Student: Which surface of the target, a DUF3489 domain-containing protein from Alphaproteobacteria, does this antibody Fv cover?
Target: MTKAKQQTATPVSEKGPSKLDRLIALLRQPDGATMPVMMEATQWQAHSVRGALAGSLRKKGHAVQSAAKDGVRTWRIVEAAQ
Starting Fv: VH: EVQLQESGAELMKPGASVKISCKATGYTITKSAMEWIKQRPGHSLEWIGEINLHFNLLYYNEKVKGKVTFTADASSNTAYMQLSSLTSEDSAVYYCARMNNGLNYWGQGTTLTVSS VL: DIELTQSPATLSVTPGDSVSLSCRASQSVYNLLHWYQQKSHESPRLLIKYAKKLVSGIPSRFSGSGSGTDFTLSINSVETEDFGVYFCQQDEDLPLTFGGGTKLDIK

Folding the sequences together gives this model.
């Protein structure tokens, strides 16, 4: 019987985008994001999404605004003037 | 088992201040959002605000601007709501409730009576 | 603010009847709508979360339907312990708001 070769796994800890990174990407889209879209991307409930918008993103230097159009509220990152 | 225990009923005079406590057991208040809700007799429920210690954020209904202050003591796992400059309009039952995919646990309510 | 309008204000029913309670939002709340029951002299109790999801421990005669702006709470074969006031509540945007309630009375 031939011994199976054991390959050592490279100790790579690279993770995909964090939940906060996914949120930022959504908020940078031209039309921003709705609450259910943000909740689905993060798997957070609404108050946690709101906490990240008001707290976590502000700590990273982002400003978030919301607006309602035709009965639909969206949130987006507003960029400072160039 | 999650429980929210509020402080007892209060009888107050107009112009006074009162502080209602909400002691949580079965979970840590710094990891969840807590809502405060007012109910006048025979009326619907009115949201006063949210204390969200996980994000260190406080939200107040604009209708209570300047009247309500939220505080908390993490070591005793207790949240507080202070109402100032009391009027008869403040006579109500006040609830604390945990927000976790809906208001799934409620305090027993604190009855506040403000009378001249 | 998102207004929630509940109808009817009061229902009088005989045990065994089936009923539907309406909640309408002034703008879309998607499925971010919850239903509560409040019995006399008690705190509210969560029944249905996210419009349609029955909370563990709530009898299966309760169900929720709808999305967007129109929502319904249904009670199939009302029992005597079901009378009380039913509230809808939205979690789409702050301030959180509740409907005016529907009182379910036993005839």
């Amino acid at each position: 019987m031939t011994k199976a070769k054991q390959q050592t796994a490279t100790p790579v800890s690279e993770k995909g985008p964090s939940k906060l990174d996914r949120l930022i990407a959504l908020l940078r889209q031209p039309d921003g994001a709705t609450m259910p879209v943000m909740m689905e991307a993060t798997q957070w409930q609404a108050h946690s999404v709101r906490g990240a918008l008001a707290g976590s993103l502000r700590k990273k230097g982002h400003a978030v605004q919301s607006a309602a159009k035709d009965g639909v509220r969206t949130w987006r990152i507003v960029e400072a003037a160039q | 088992e999650v429980q929210l225990q509020e402080s007892g009923a209060e009888l107050m005079k107009p112009g006074a201040s009162v502080k209602i406590s909400c002691k949580a057991t079965g979970y840590t208040i710094t990891k969840s959002a807590m809502e405060w809700i007012k109910q006048r007799p025979g009326h619907s429920l009115e949201w006063i605000g949210e204390i969200n210690l996980h994000f260190n954020l406080l939200y107040y209904n604009e209708k209570v601007k300047g009247k309500v202050t939220f505080t908390a003591d993490a070591s005793s796992n207790t949240a507080y709501m202070q109402l100032s400059s009391l009027t008869s309009e403040d006579s109500a039952v006040y609830y604390c409730a945990r927000m976790n995919n809906g208001l799934n646990y409620w305090g027993q309510g604190t009855t506040l009576t403000v009378s001249s | 603010d998102i207004e929630l309008t509940q109808s009817p204000a009061t229902l009088s029913v005989t045990p065994g009847d089936s009923v539907s309670l309406s909640c309408r939002a002034s703008q879309s709340v998607y499925n971010l709508l919850h239903w509560y029951q409040q019995k006399s002299h008690e705190s509210p109790r969560l029944l249905i979360k996210y419009a349609k999801k029955l909370v563990s421990g709530i009898p299966s005669r309760f169900s929720g339907s709808g999305s967007g702006t129109d929502f319904t709470l249904s009670i199939n074969s009302v029992e005597t312990e079901d009378f009380g006031v039913y509230f809808c509540q939205q979690d789409e945007d702050l301030p959180l708001t509740f409907g005016g309630g529907t009182k379910l009375d036993i005839k």

Tutor: Mostly a helical patch, including M35 to M39 and A46 to A54, with the loop at Q45 and the stretch around R73. Numbering is sequential along each chain. HC and LC mark the binder's heavy and light chains; unlabelled residues are the target's. Every structure and effect here is computed, not measured. The parent is the best design so far.

Student: True or false: HC N100L binds less tightly than the parent.

Tutor: True, it is predicted to bind less tightly. The CDR-H3 asparagine hydrogen-bonds to Q45, which leucine only grazes, and HC N101 loses its packing there. This spot seems to want a polar partner.

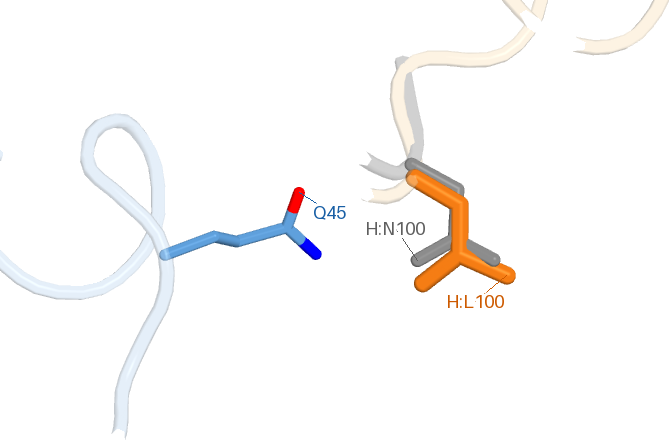
HC N100L beside Q45, with the old side chain gray, the new orange and the target blue. Here and below, any dashes link polar atoms that lie close in one sampled model; only those that persist from model to model count as bonds in the text.

Student: How would HC L57Q/Y59L with LC D91E change engagement?

Tutor: Predicted engagement strengthens, making this the parent. HC Q57 extends the CDR-H2 contact to G55, while HC L59 remains peripheral. In CDR-L3, LC E91 keeps the salt bridge to R50 and adds packing on A46. HC E35 and HC E50 now bridge to R50 too, and HC N52 bonds to the H47 backbone. Surrounding the arginine with acids plausibly helps, but no swap earns sole credit.

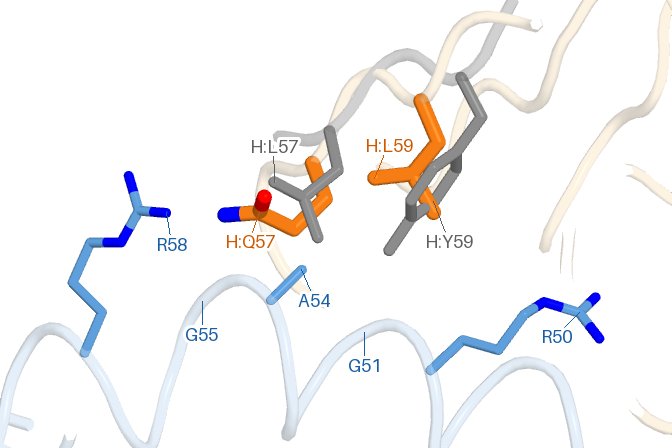
HC L57Q/Y59L near R50, G51, A54 and G55.

Student: What is the net effect of LC S28Q?

Tutor: A predicted gain, so it carries forward. This CDR-L1 position keeps its backbone hydrogen bond with G71, and the longer glutamine also rests against V72, probably the source of the benefit.

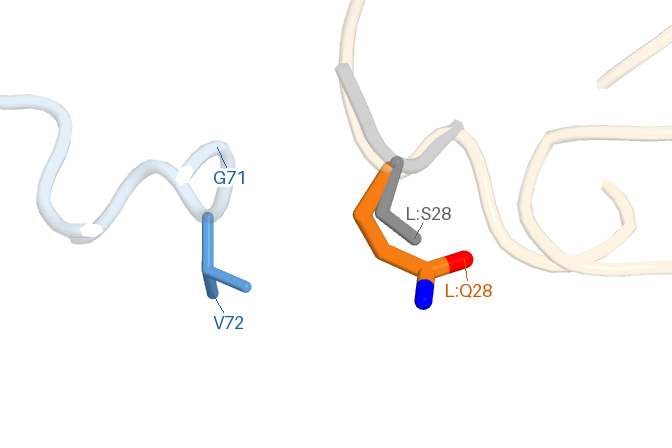
LC S28Q beside G71 and V72.

Student: Is HC Q57L with LC Y30Q/E91D an improvement?

Tutor: No, a large predicted step backward. HC L57 trades G55 for G51, and LC Q30 loses T34. LC D91 still pairs with R50, but HC E35 and HC E50 no longer do. The blame can't be divided.

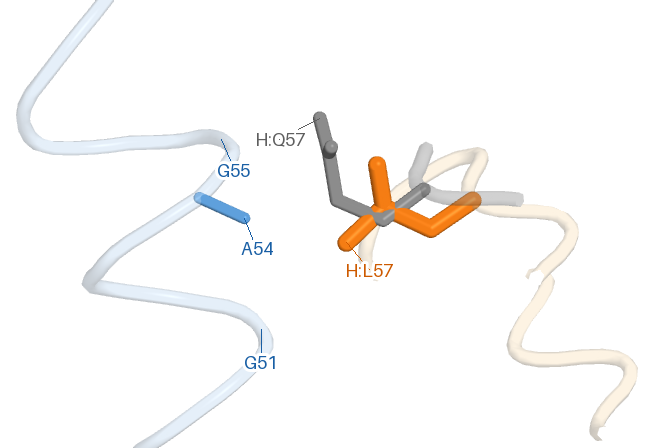
HC Q57L beside G51, A54 and G55.

Student: True or false: HC N52S weakens binding.

Tutor: False; predicted binding is roughly equal, and the parent stays. Serine gives up the hydrogen bond to the H47 backbone, and HC F55 slips off W44, so those contacts look dispensable.

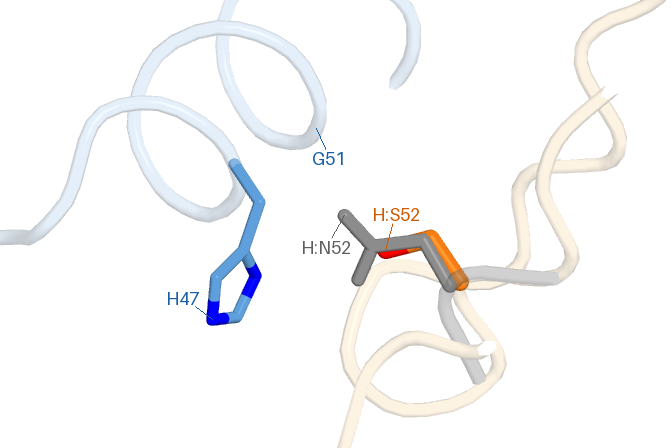
HC N52S near H47 and G51.

Student: How would LC E91Y affect engagement?

Tutor: It weakens sharply in the model. Tyrosine adds hydrogen bonds to A46 and H47 but cannot form a salt bridge with R50, and the heavy chain's bridges vanish too. The new bonds apparently cannot replace charge pairing.

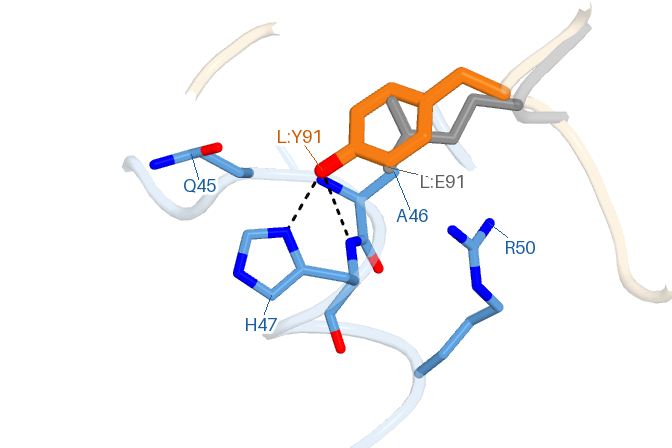
LC E91Y among Q45, A46, H47 and R50.

Student: What is the net result of LC L32K/L94M/L96F?

Tutor: A large predicted loss, with no reliable placement on the target. In the parent, LC L32 lies against M35 and M39, LC L94 against R50, and LC L96 at its fringe. Lysine may suit the greasy methionines poorly, but that is a guess.

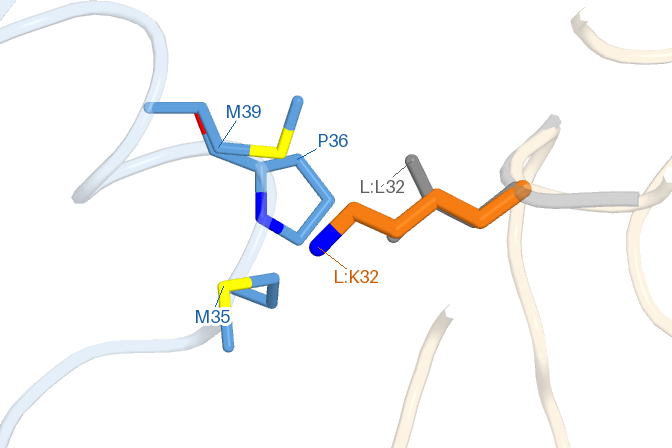
LC L32K, overlaid on the parent's pose, near M35, P36 and M39.

Student: Does HC F55H/Q57S with LC Q27A improve on the parent?

Tutor: No, it is predicted to be on par and isn't kept. HC H55 preserves the ring's packing on W44, S48, G51 and A52, adding hydrogen bonds to S56 and the S48 backbone. HC S57 loses G55, while LC A27 still meets G71. Gains and losses may cancel.

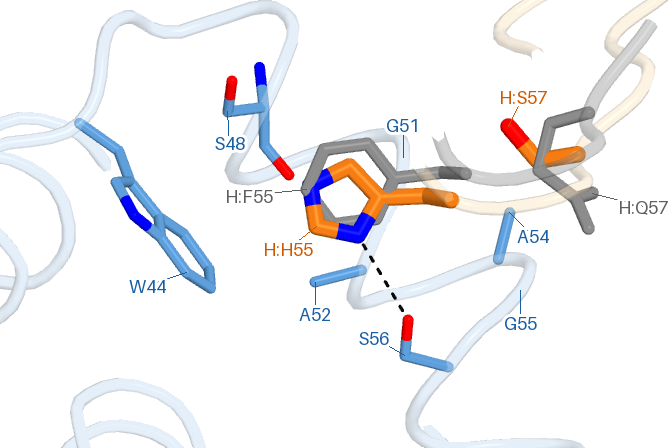
HC F55H/Q57S along W44, S48, G51, A54 and S56.

Student: True or false: LC Y30E loosens binding.

Tutor: True, the prediction is weaker. The CDR-L1 tyrosine spans T34 and P36, whereas glutamate keeps only P36. A broad ring seems to cover this uncharged spot better.

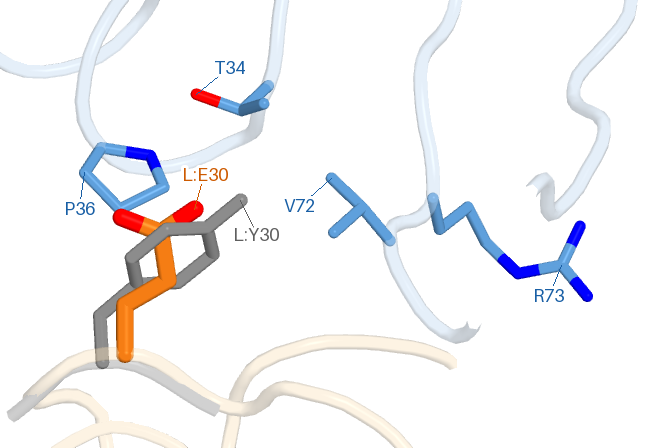
LC Y30E beside T34 and P36.

Student: How would HC F55P/N56S with LC Y50E alter engagement?

Tutor: Predicted engagement weakens. HC P55 loses all the phenylalanine's packing, HC S56 merely brushes K59, and LC E50 drops faint contacts with M39 and Q45. The missing HC ring is the likeliest cause, though it isn't isolated.

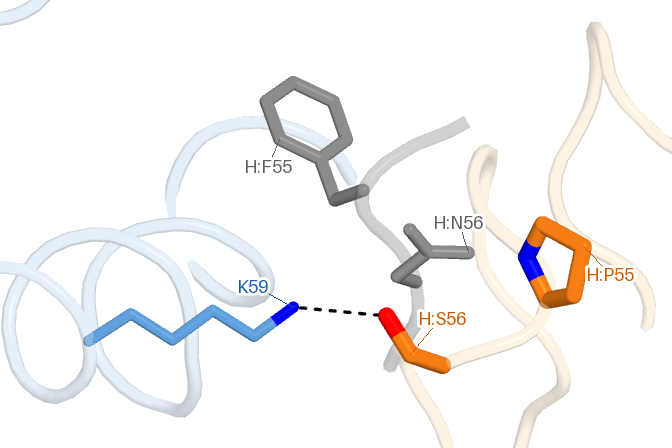
HC F55P/N56S near K59, with the parent overlaid on the mutant's pose.

Student: What does HC E50Q do on balance?

Tutor: It gives a predicted net loss. Glutamine is similar in size but neutral. This CDR-H2 position loses its salt bridge to R50, and so does HC E35, suggesting that the charge matters.

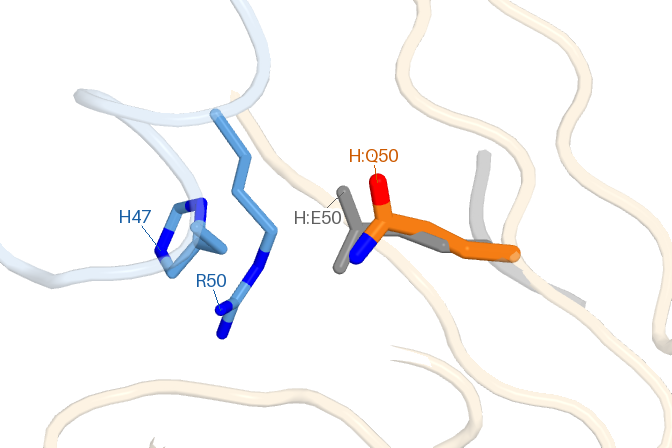
HC E50Q near H47 and R50.

Student: Is HC E35H/N56D with LC D93V a better binder?

Tutor: No, it is predicted to be much worse. HC D56 gains a salt bridge with K59, but HC H35 and HC E50 lose theirs with R50. LC V93 touches R73 without pairing with its charge, and leaves W75. The new bridge seems poor compensation.

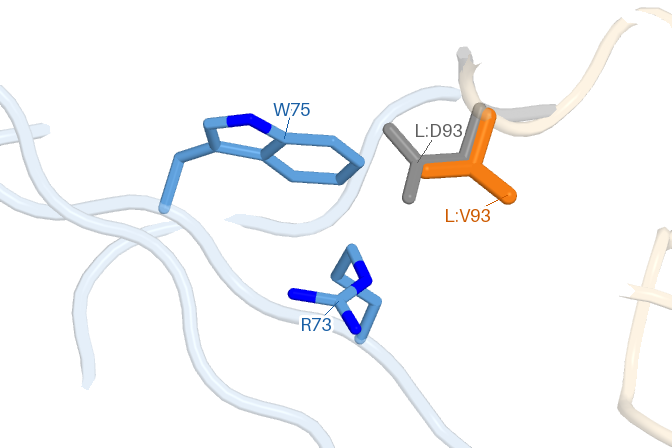
LC D93V beside R73 and W75.

Student: True or false: LC Y50F/E92L/D93G binds less tightly.

Tutor: True, according to the model. LC L92 settles against M35, R73 and W75, which glutamate only skimmed, but LC F50 makes no lasting contact and LC G93 abandons R73 and W75. Losing the aspartate's salt bridge may outweigh the added packing.

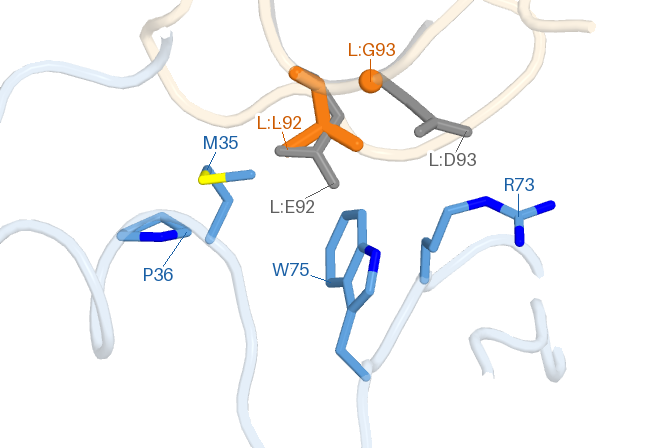
LC E92L/D93G near M35, R73 and W75.

Student: How would HC E50R/M99A with LC L96M change engagement?

Tutor: Predicted engagement falls steeply, and the complex is too uncertain to read contacts from. The swaps put a positive charge where an acid met the target's R50, shorten the side chain lying on H47 and alter a marginal contact. Repulsion is plausible but unproven.

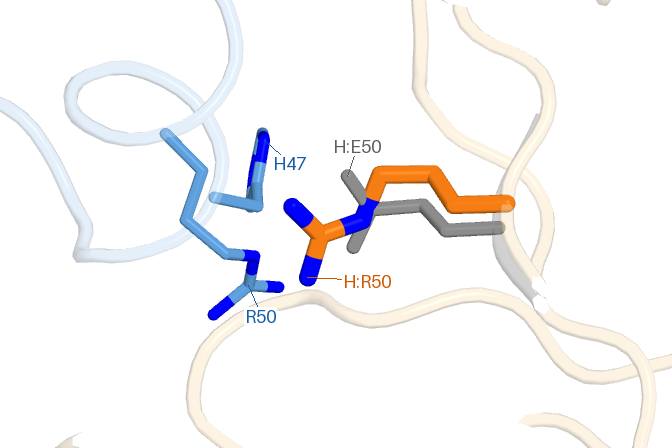
HC E50R, overlaid on the parent's pose, near the target's H47 and R50.

Student: What is the net effect of HC M99I with LC Q28S/Y30Q?

Tutor: A predicted loss. HC I99 still sits on H47, and LC Q30 replaces ring packing on T34 with a hydrogen bond. LC S28 gives up V72, undoing an earlier gain, and HC E35 loses its bridge to R50. Several of these could contribute.

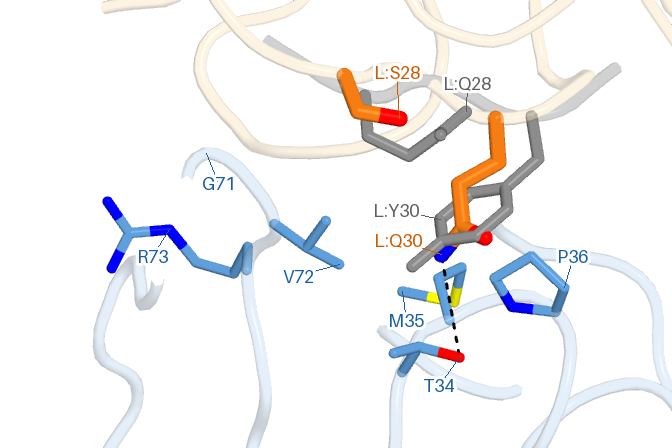
LC Q28S/Y30Q near T34, P36, G71 and V72.

Student: Is HC N101D with LC Y30E/E91D an advance?

Tutor: No, a major predicted setback. HC D101 retains the contacts with Q45, but LC E30 loses T34, and with LC D91 the heavy chain's bridges to R50 disappear again. LC Y30E is unfavorable alone, so it probably explains part.

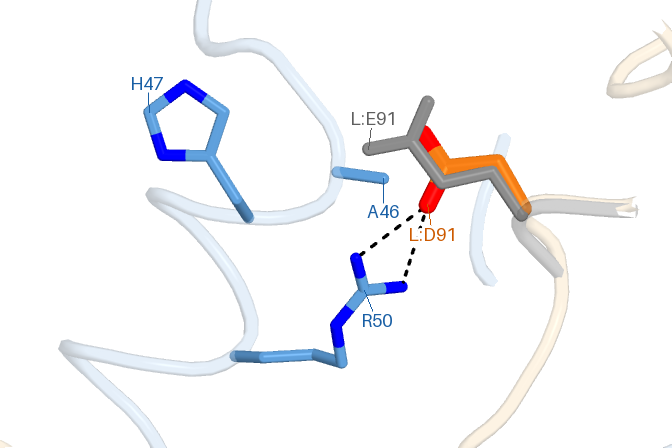
LC E91D beside A46, H47 and R50.

Student: True or false: LC E91L reduces binding.

Tutor: True, and the predicted drop is large. Leucine holds R50 only through a backbone hydrogen bond, and the salt bridges from both chains are gone. As with tyrosine, removing this acid appears to undo the whole cluster.

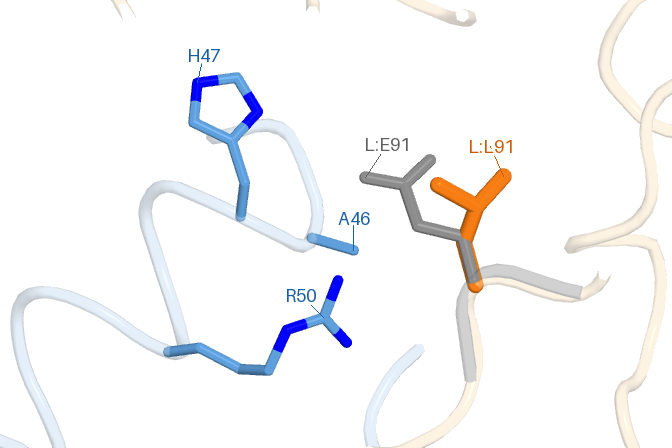
LC E91L near A46, H47 and R50.

Student: How would HC Q57L with LC E91D/E92L affect engagement?

Tutor: Predicted engagement is about unchanged, so the parent stays. HC L57 covers G51, A54 and G55. LC D91 pairs with R50 while the heavy chain's bridges lapse, and LC L92 packs on M35 and bonds to R50 through its backbone. HC Q57L and LC E91D fared far worse alongside LC Y30Q, so keeping the tyrosine or adding LC L92 may make the difference.

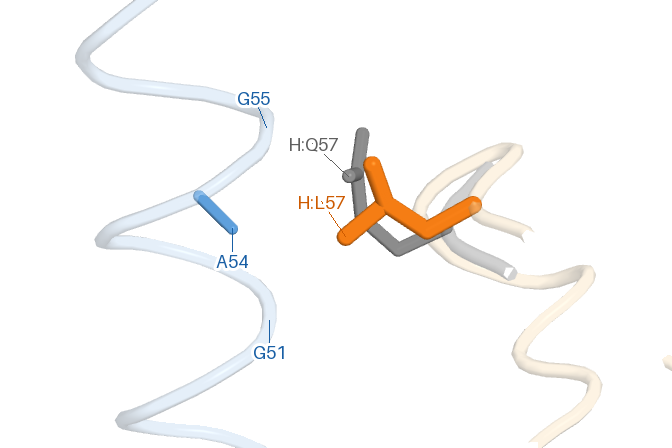
HC Q57L against G51, A54 and G55.

Student: Which design comes out best?

Tutor: The one carrying HC L57Q/Y59L and LC S28Q/D91E. It is predicted to bind far better than the start, with a confidently modelled interface.
Final design: VH: EVQLQESGAELMKPGASVKISCKATGYTITKSAMEWIKQRPGHSLEWIGEINLHFNQLLYNEKVKGKVTFTADASSNTAYMQLSSLTSEDSAVYYCARMNNGLNYWGQGTTLTVSS VL: DIELTQSPATLSVTPGDSVSLSCRASQQVYNLLHWYQQKSHESPRLLIKYAKKLVSGIPSRFSGSGSGTDFTLSINSVETEDFGVYFCQQEEDLPLTFGGGTKLDIK

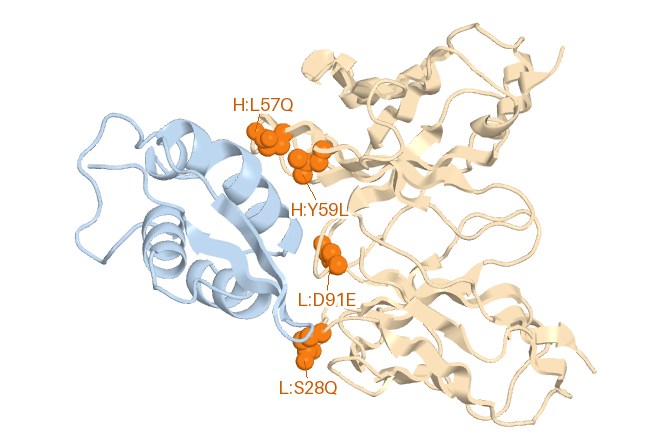
The final complex, with the target pale blue, the binder pale orange and changed side chains as orange spheres.

Student: So what does this target want from a binder?

Tutor: Above all, the predictions favor acids around R50. LC 91 needs a negative charge, with glutamate supporting the fuller cluster and aspartate holding level in one combination. Glutamate is favored at HC 50 and probably HC 35, as is aspartate at LC 93, facing R73, though those last positions change only alongside other swaps.

Around that center, they favor asparagine at HC 100 for Q45, tyrosine at LC 30 over T34 and P36, and glutamine at LC 28 reaching V72. Less certainly, they favor a flat ring at HC 55 and leucine at LC 32 against the methionines. HC 52 tolerates serine, and HC 57 looks adaptable.

They disfavor neutralizing the acids at LC 91 or HC 50, putting leucine at HC 100, or replacing the LC 30 ring with glutamate. Extra hydrogen bonds or a peripheral salt bridge do not rescue the mutants here that lose an acid facing R50.